A helical protein surface that mixes charged side chains with small nonpolar patches poses an awkward chemical problem: a binder has to cover the greasy parts while offering a partner to any charge it takes out of water. The target here was such a surface on a globin domain-containing protein from Planctomycetia, and the binder was a nanobody of 121 residues. All structures and outcomes below were computed, and none was confirmed by experiment.

Target sequence: MEEPTPKELFLASVGRCVATETFIPDFYKRFFGASDEIKNKFRFTDFEKQNAMLRRSLELCAGATVGEPESMREINQRAMTHDRDHLNIEPRFYDIWLATMIDTAREHDEQWSADVEGAWQRILGHAVKYMIRKY

Starting nanobody: QVQLVESGGGLVQAGGSLRLSCAASGFTISDNSLHWYRQAPGKEREWVAAILSLLGTIHYADSVKGRFTISRDNAKNTVYLQMNSLKPEDTAVYYCNVINFRPRPPAREYWGQGTQVTVSA

The predicted pose of the binder on its target:
Amino acid sequence: MEEPTPKELFLASVGRCVATETFIPDFYKRFFGASDEIKNKFRFTDFEKQNAMLRRSLELCAGATVGEPESMREINQRAMTHDRDHLNIEPRFYDIWLATMIDTAREHDEQWSADVEGAWQRILGHAVKYMIRKY
Amino acid sequence: QVQLVESGGGLVQAGGSLRLSCAASGFTISDNSLHWYRQAPGKEREWVAAILSLLGTIHYADSVKGRFTISRDNAKNTVYLQMNSLKPEDTAVYYCNVINFRPRPPAREYWGQGTQVTVSA
């Protein structure tokens, strides 16, 4: 197979983005700046733990899209902890999270293309829609 | 410059219907997330409905599910809130809201001026 799959394009792009020290901080700056509601909802976030969790979350999204059993199990556990009876992460926050992640990646990936953008939208969109369904 | 202008509010009897409009300018509604909020006197503002353009999904607060419908007309760059089976507790100023992430990041939040909805018993 000569052409990369969406999963391969996405993970290569994630690798390029996280190799910069500014990608994760820039994402959080943009996300918290999007609205006061978001800033207040997430203002007690432990950023050291959250940085590791963000990298892991991106990997899980890719695995879940292709049906990897470990990724599917972990995404389901996260959906259960994020639903209305636990952390109560309302569906409208995921749209902003998704948009912000894609916009930040676009600015940090020197090899950004329409195909790369499509991969980010597909991989993250699939995972976010699953999280919203479990809300 | 981004602007949101609500209209269509008014006085209606319980059980009645109203359609609110939010005319947008300075950005394209089909590329952004649009929300309706409401605020009753003496209460905190509460979210009512959203049309999430990136995900392509529509969501409602539990208090309005089955009674309210959010929609859009891309040609008019306008978002609507159809409110049916209105109750006195729906009385509030209704606000249109966008978190504008297109065409340019970073995302920024904008509000309309609001339109009053009053539902009499």

Residues are numbered sequentially along each chain, without an antibody numbering scheme. Mutations were always made in the nanobody, and each candidate was built on and compared with the current lead, initially the starting design. In that design, the nanobody's framework and CDR1 met target Arg92, its CDR2 lay against target Asp95, Leu98 and Lys129, and its CDR3 stretched from target Ile96 and Asp103 across to Ala34 and Ser35.

Glu109 to Asp, in CDR3, was predicted to bind far worse. The glutamate had rested against target Ser35, whereas the candidate could not be docked with confidence. Aspartate keeps the charge but is shorter by a methylene, so reach may have mattered here.

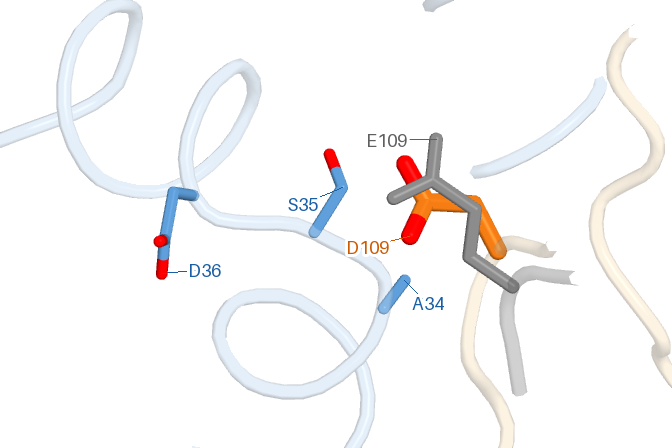
Glu109 to Asp beside target Ala34, Ser35 and Asp36, with the old side chain gray, the new one orange and target residues blue. In every panel, a dashed line is a polar contact in that particular model; the description keeps to bonds found in a majority of the models.

His35 to Asp, in CDR1, was strongly disfavored by the calculation. The histidine had packed against target Arg92, and without it no reliable complex emerged. An acid might seem a natural partner for arginine, but it offers less surface than a ring and is costly to bury unless well paired.

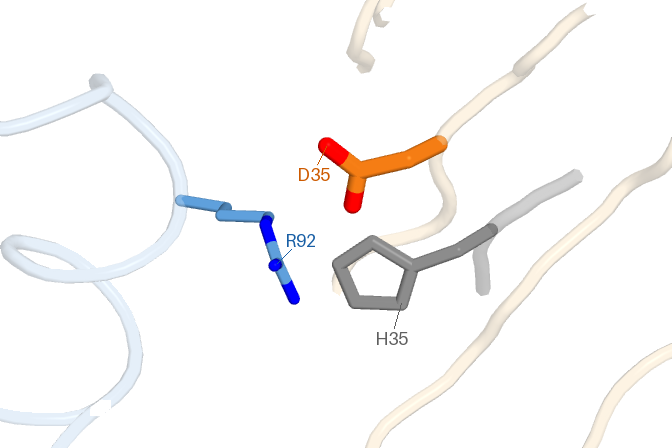
His35 to Asp beside target Arg92.

With Asn100 to Asp, predicted affinity fell. Neither side chain at this CDR3 position touched the target consistently. Elsewhere, the backbone hydrogen bond from nanobody Leu55 to target Asp95 disappeared, along with the Asp62 salt bridge to target Arg84 and the Ala107 contact with target Ala34. The effect was presumably indirect, and the contacts did not reveal its cause.

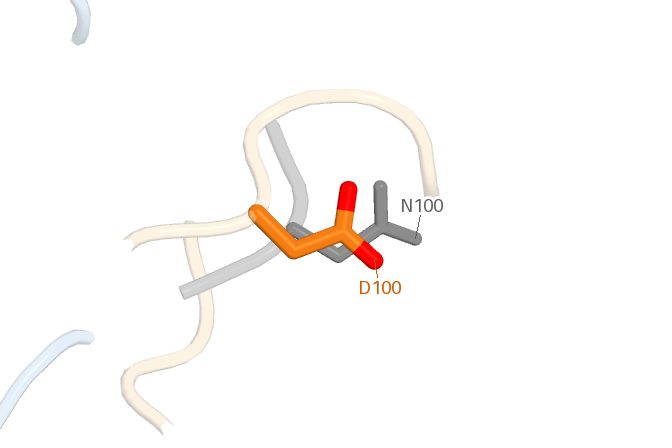
Asn100 to Asp, with no target residue near enough to be drawn.

Ser33 to Tyr together with Ile99 to Leu was predicted to bind much worse. Ser33, in CDR1, had only grazed target Asp95, while Ile99, in CDR3, had packed against target Ile96. The double mutant found no dependable placement. Crowding by the tyrosine or the altered branching of leucine could have been responsible, and this candidate could not separate them.

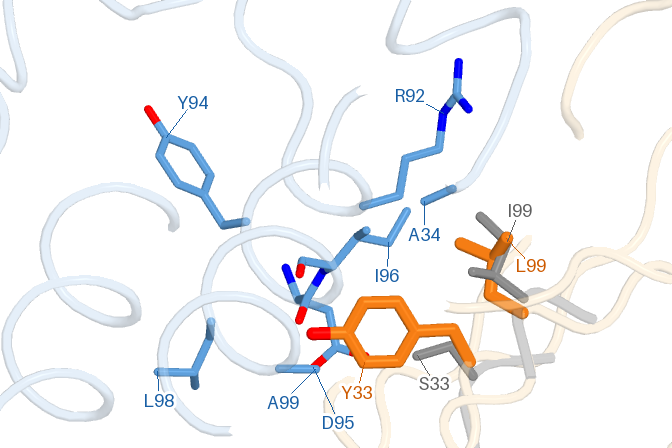
Ser33 to Tyr and Ile99 to Leu, overlaid on the earlier pose near target Arg92, Asp95, Ile96 and Ala99.

The calculation favored Arg104 to Gly combined with Ala107 to Val, both in CDR3. Position 104 had no persistent target contact before or after. Valine kept the alanine's contact with target Ala34 and also reached Ala99, plausibly filling space between these small nonpolar residues.

The whole nanobody shifted as well. Its His35 gained packing against target Pro91 and a hydrogen bond to Asp95, its Tyr37 exchanged a hydrogen bond to target Glu37 for one to Glu90, and its Trp47 and Leu52 left target Arg92. Neither mutation could be credited alone, and both were carried forward in what became the current lead.

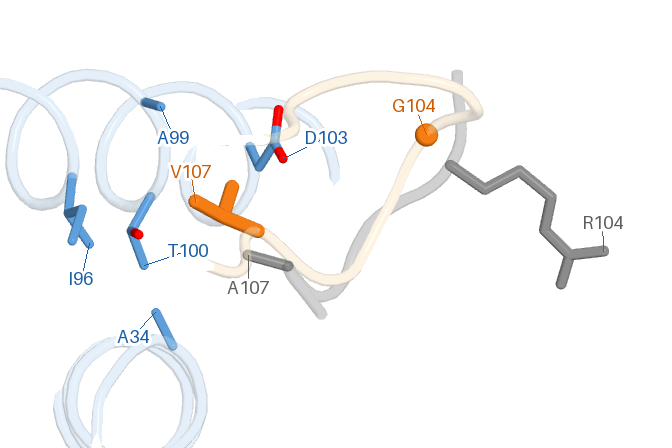
Arg104 to Gly and Ala107 to Val, shown with target Ala34, Ile96, Ala99, Thr100 and Asp103.

His35 to Asp, tried on this new background, lowered predicted affinity sharply. The histidine had by now been packing against target Pro91 and Arg92 and hydrogen bonding to Asp95, and its replacement again left the binding mode uncertain. A carboxylate would probably repel Asp95, besides giving up the ring's packing.

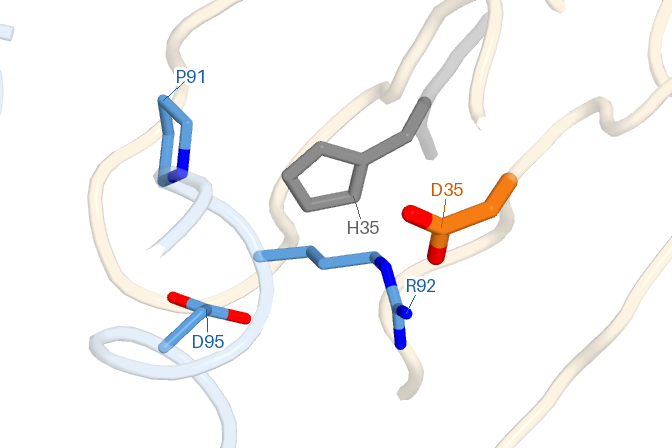
His35 to Asp near target Pro91, Arg92 and Asp95.

Thr57 to Tyr, in CDR2, was predicted to bind better. Both residues packed against target Lys129, but an aromatic ring can cover more of a lysine's hydrocarbon stem, which may have explained the gain. Nearby, nanobody Leu52 moved from target Asp95 to Ile132, and His59 picked up target Arg133. Tyr57 joined the current lead.

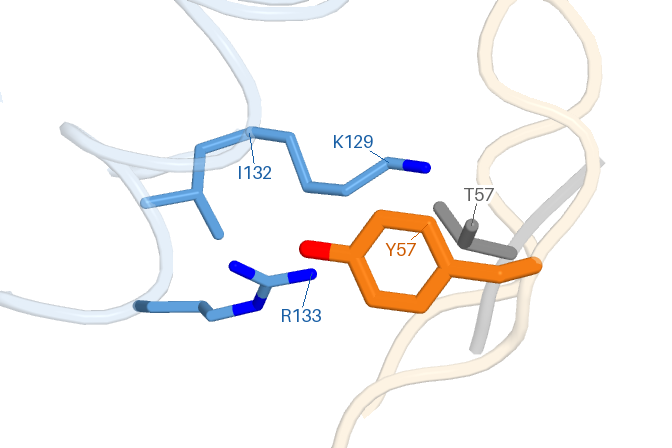
Thr57 to Tyr alongside target Lys129, Ile132 and Arg133.

Ile99 to Asp was heavily disfavored by the calculation. Isoleucine had been lying against target Asp95 and Ile96, and the aspartate candidate yielded no trustworthy pose. The mutation would have removed a nonpolar partner from Ile96 while setting one acid beside another.

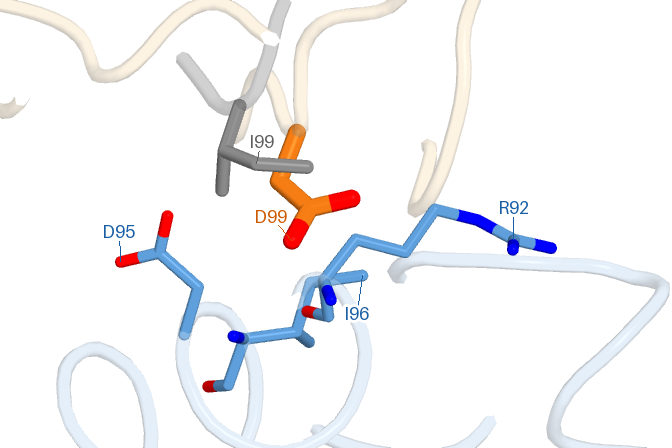
Ile99 to Asp, overlaid on the earlier pose with target Arg92, Asp95 and Ile96.

Predicted affinity fell with Tyr57 to Arg. The arginine still packed against target Lys129 but brought its own positive charge close to the lysine's, and nanobody Leu52 lost touch with target Ile132. Repulsion was a likely contributor, suggesting that bulk served best here when it was uncharged.

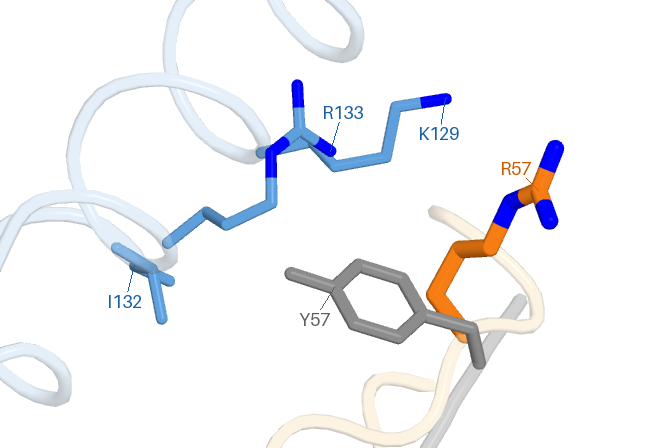
Tyr57 to Arg alongside target Lys129, Ile132 and Arg133.

Arg108 to Tyr, in CDR3, was predicted to bind far worse. The arginine had merely brushed target Gly33 and Ala34, yet the tyrosine candidate could not be placed reliably. Such light contacts did not account for so large a loss, though an effect on the loop's shape was possible.

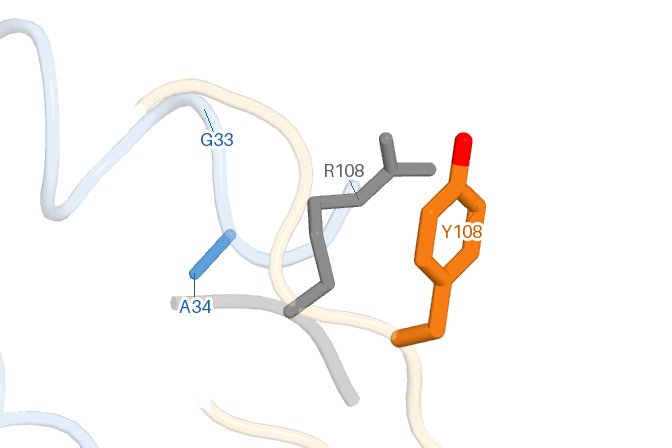
Arg108 to Tyr next to target Gly33 and Ala34.

Ile99 to Leu, this time alone, was disfavored by the calculation. Leucine touched the same target residues, Asp95 and Ile96, but CDR2 settled differently. Nanobody Leu54 traded target Ala99 for Gln121, Leu55 came away from target Leu98 and Lys129, and His59 gained Lys129. Since the two isomers differ only in branching, shape appeared to matter as well as hydrophobicity.

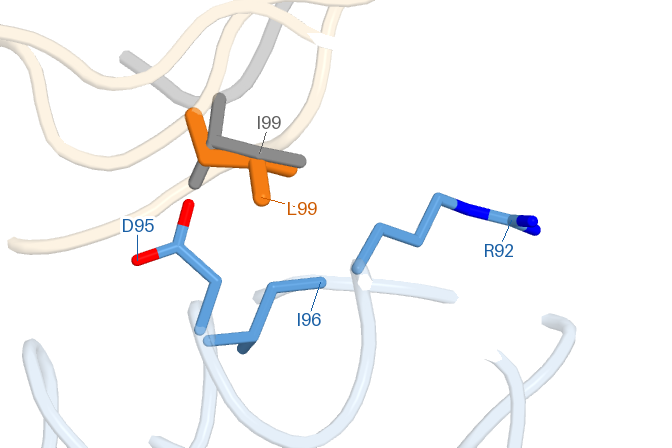
Ile99 to Leu against target Arg92, Asp95 and Ile96.

Glu109 to Gly sent predicted affinity steeply down. In the current lead, the glutamate formed a salt bridge with target Arg92, hydrogen bonded to Ser35 and packed against Ser35 and Ile96, despite the like charge of target Glu37 nearby. Its backbone also hydrogen bonded to that of target Ala34. Glycine, which gave no convincing complex, would remove the side-chain interactions and might loosen the backbone. Taken with the earlier aspartate result, this suggested that a negative charge was useful only at the end of a long enough side chain.

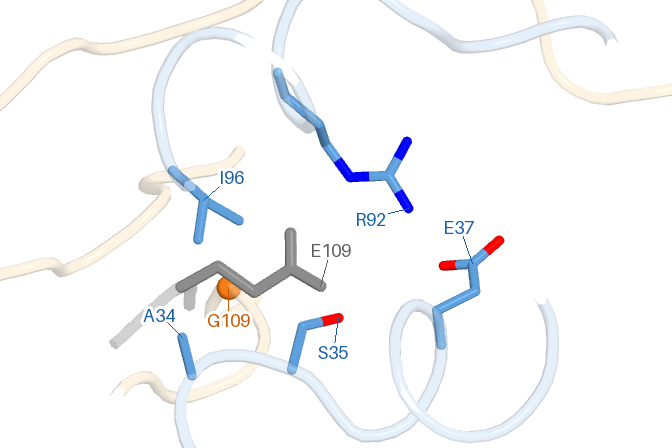
Glu109 to Gly, overlaid on the earlier pose with target Ala34, Ser35, Glu37, Arg92 and Ile96.

Ile99 to Arg was predicted to bind much worse. The isoleucine's packing against target Asp95 and Ile96 gave way to an unresolved pose. Arginine could in principle have paired with Asp95, but it is long and would have lain near target Arg92. With either charge strongly disfavored and even leucine falling short, the site looked like a snug nonpolar one.

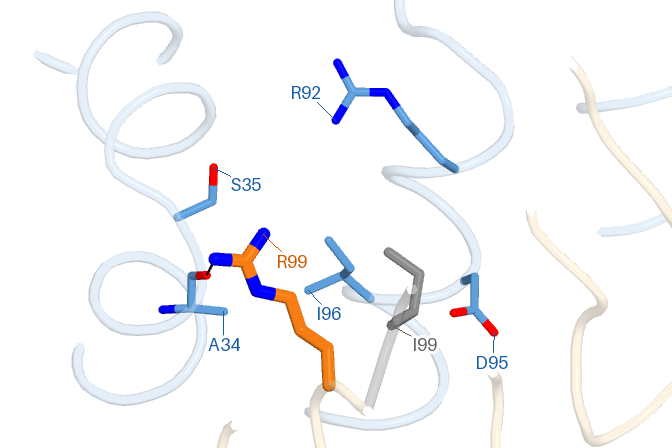
Ile99 to Arg among target Ala34, Ser35, Arg92, Asp95 and Ile96.

The calculation strongly disfavored Asn97 to Lys, at the base of CDR3. Asparagine had made only glancing contact with target Arg92, and with lysine no settled binding mode was found. A longer, positive side chain may have crowded or repelled that arginine.

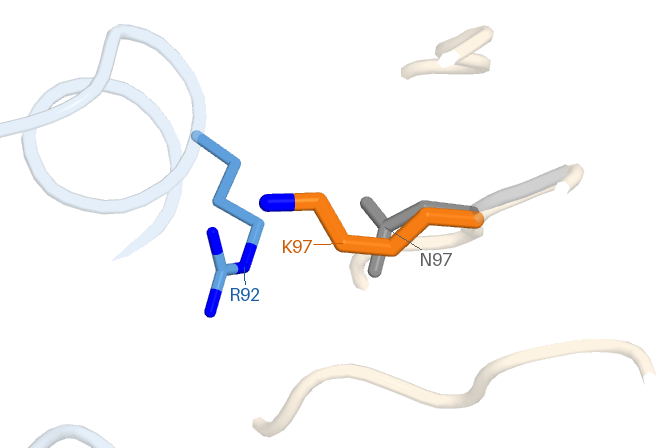
Asn97 to Lys, overlaid on the earlier pose beside target Arg92.

Ser33 to Lys with Phe101 to His lowered predicted affinity. The serine had been hydrogen bonding to target Asp95, whereas lysine only packed against it, forming no salt bridge. In CDR3, histidine kept the phenylalanine's contact with target Ala99. Nanobody Trp47 took over target Ile132 from Leu52, and Leu54 lost target Leu98 and Ala99. The missing hydrogen bond and the reduced nonpolar packing were plausible costs, but the loss could not be assigned to either mutation.

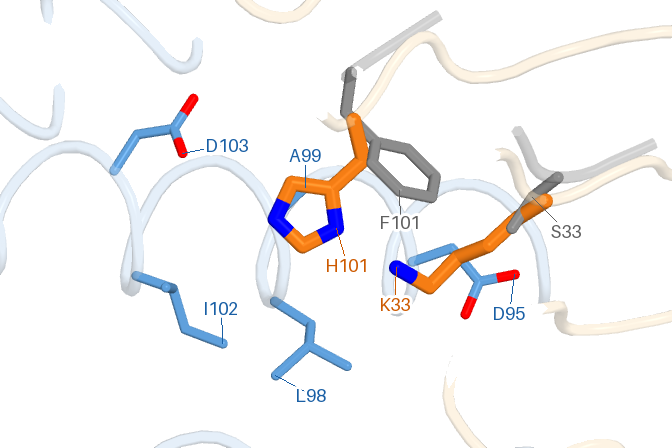
Ser33 to Lys and Phe101 to His near target Asp95, Leu98, Ala99 and Asp103.

Leu52 to Ile, in CDR2, was favored by the calculation. Leucine had packed against target Ile132, while isoleucine packed against Asp95 instead. Branching closer to the backbone may have suited the space there, although this exchange of partners did not by itself explain the improvement. The candidate became the current lead.

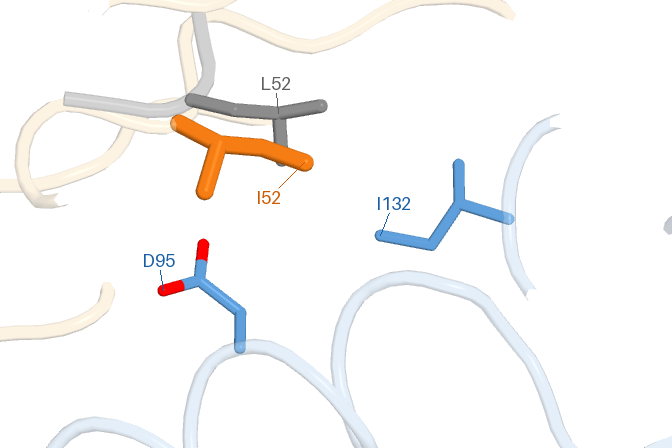
Leu52 to Ile with target Asp95 and Ile132.

Phe101 to Arg left predicted affinity essentially unchanged. Arginine preserved the contact with target Ala99 and added a salt bridge to Asp103, but it also approached the positive charge of target Arg106. Nanobody Ile99 gained a contact with target Arg92. Attraction and repulsion may have roughly cancelled, and the current lead kept its phenylalanine.

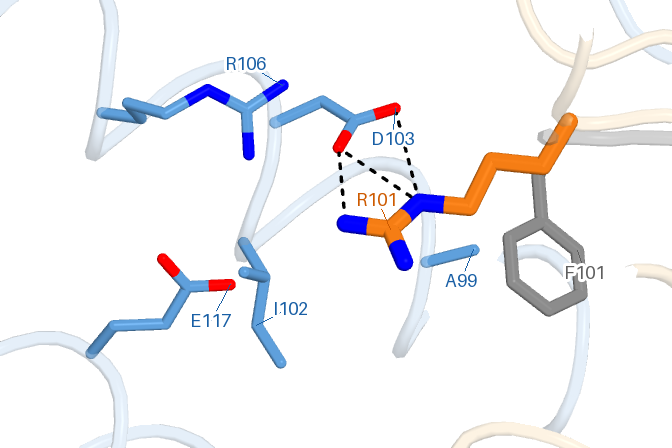
Phe101 to Arg near target Ala99, Ile102, Asp103 and Arg106.

Leu55 to Tyr paired with Tyr57 to Pro was predicted to bind far worse. Tyr55 retained the leucine's packing against target Leu98 and Gly125, and added contact with Val128 and a hydrogen bond to Asp95. Pro57 still touched target Lys129 but lost the tyrosine's contact with Arg133, and nanobody Leu54 came off target Ala99. Proline may have distorted CDR2, or the larger residue at 55 may have displaced it, but the two were not tested separately.

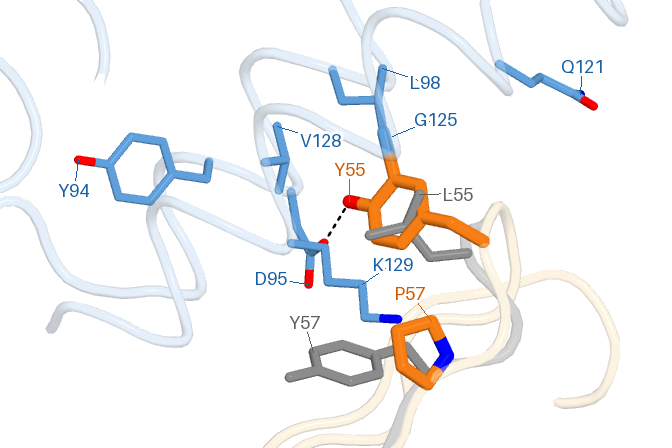
Leu55 to Tyr and Tyr57 to Pro with target Asp95, Leu98, Gly125, Val128 and Lys129.

The best design overall carried Leu52 to Ile, Thr57 to Tyr, Arg104 to Gly and Ala107 to Val. It was predicted to bind far better than the starting nanobody, and its interface was modelled with confidence.

Final nanobody: QVQLVESGGGLVQAGGSLRLSCAASGFTISDNSLHWYRQAPGKEREWVAAIISLLGYIHYADSVKGRFTISRDNAKNTVYLQMNSLKPEDTAVYYCNVINFRPGPPVREYWGQGTQVTVSA

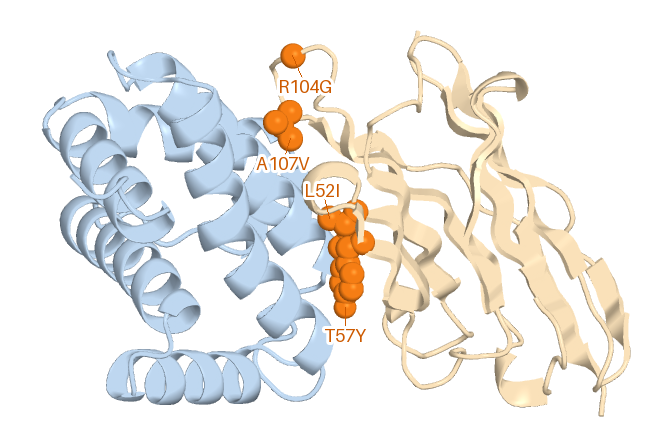
The whole final complex, with the target pale blue, the nanobody pale orange and side chains that differ from the start as orange spheres.

The predictions favored a binder closely fitted around target Arg92, Asp95 and Ile96. On the nanobody, that meant a histidine ring at 35 and a small serine at 33, both hydrogen bonding to target Asp95, branched isoleucines at 52 and 99, and a full-length glutamate at 109 reaching target Ser35 and Arg92. Framework Tyr37, Arg45, Trp47 and Trp111 also met the stretch from target Glu90 to Arg92, though they were never varied. Around this core, the favored designs placed an uncharged aromatic at 57 against target Lys129 and Arg133, leucines at 54 and 55 over target Leu98, and Val107, introduced together with Gly104, against target Ala34 and Ala99. Position 101 accepted either phenylalanine or arginine.

The changes to avoid, by these predictions, were a shorter side chain at 109, aspartate at 35 or 100, either charge or altered branching at 99, positive charge at 57 or 97, and tyrosine at 108. Throughout, the calculation tended to prefer a close fit of shape over charges added near the target's own.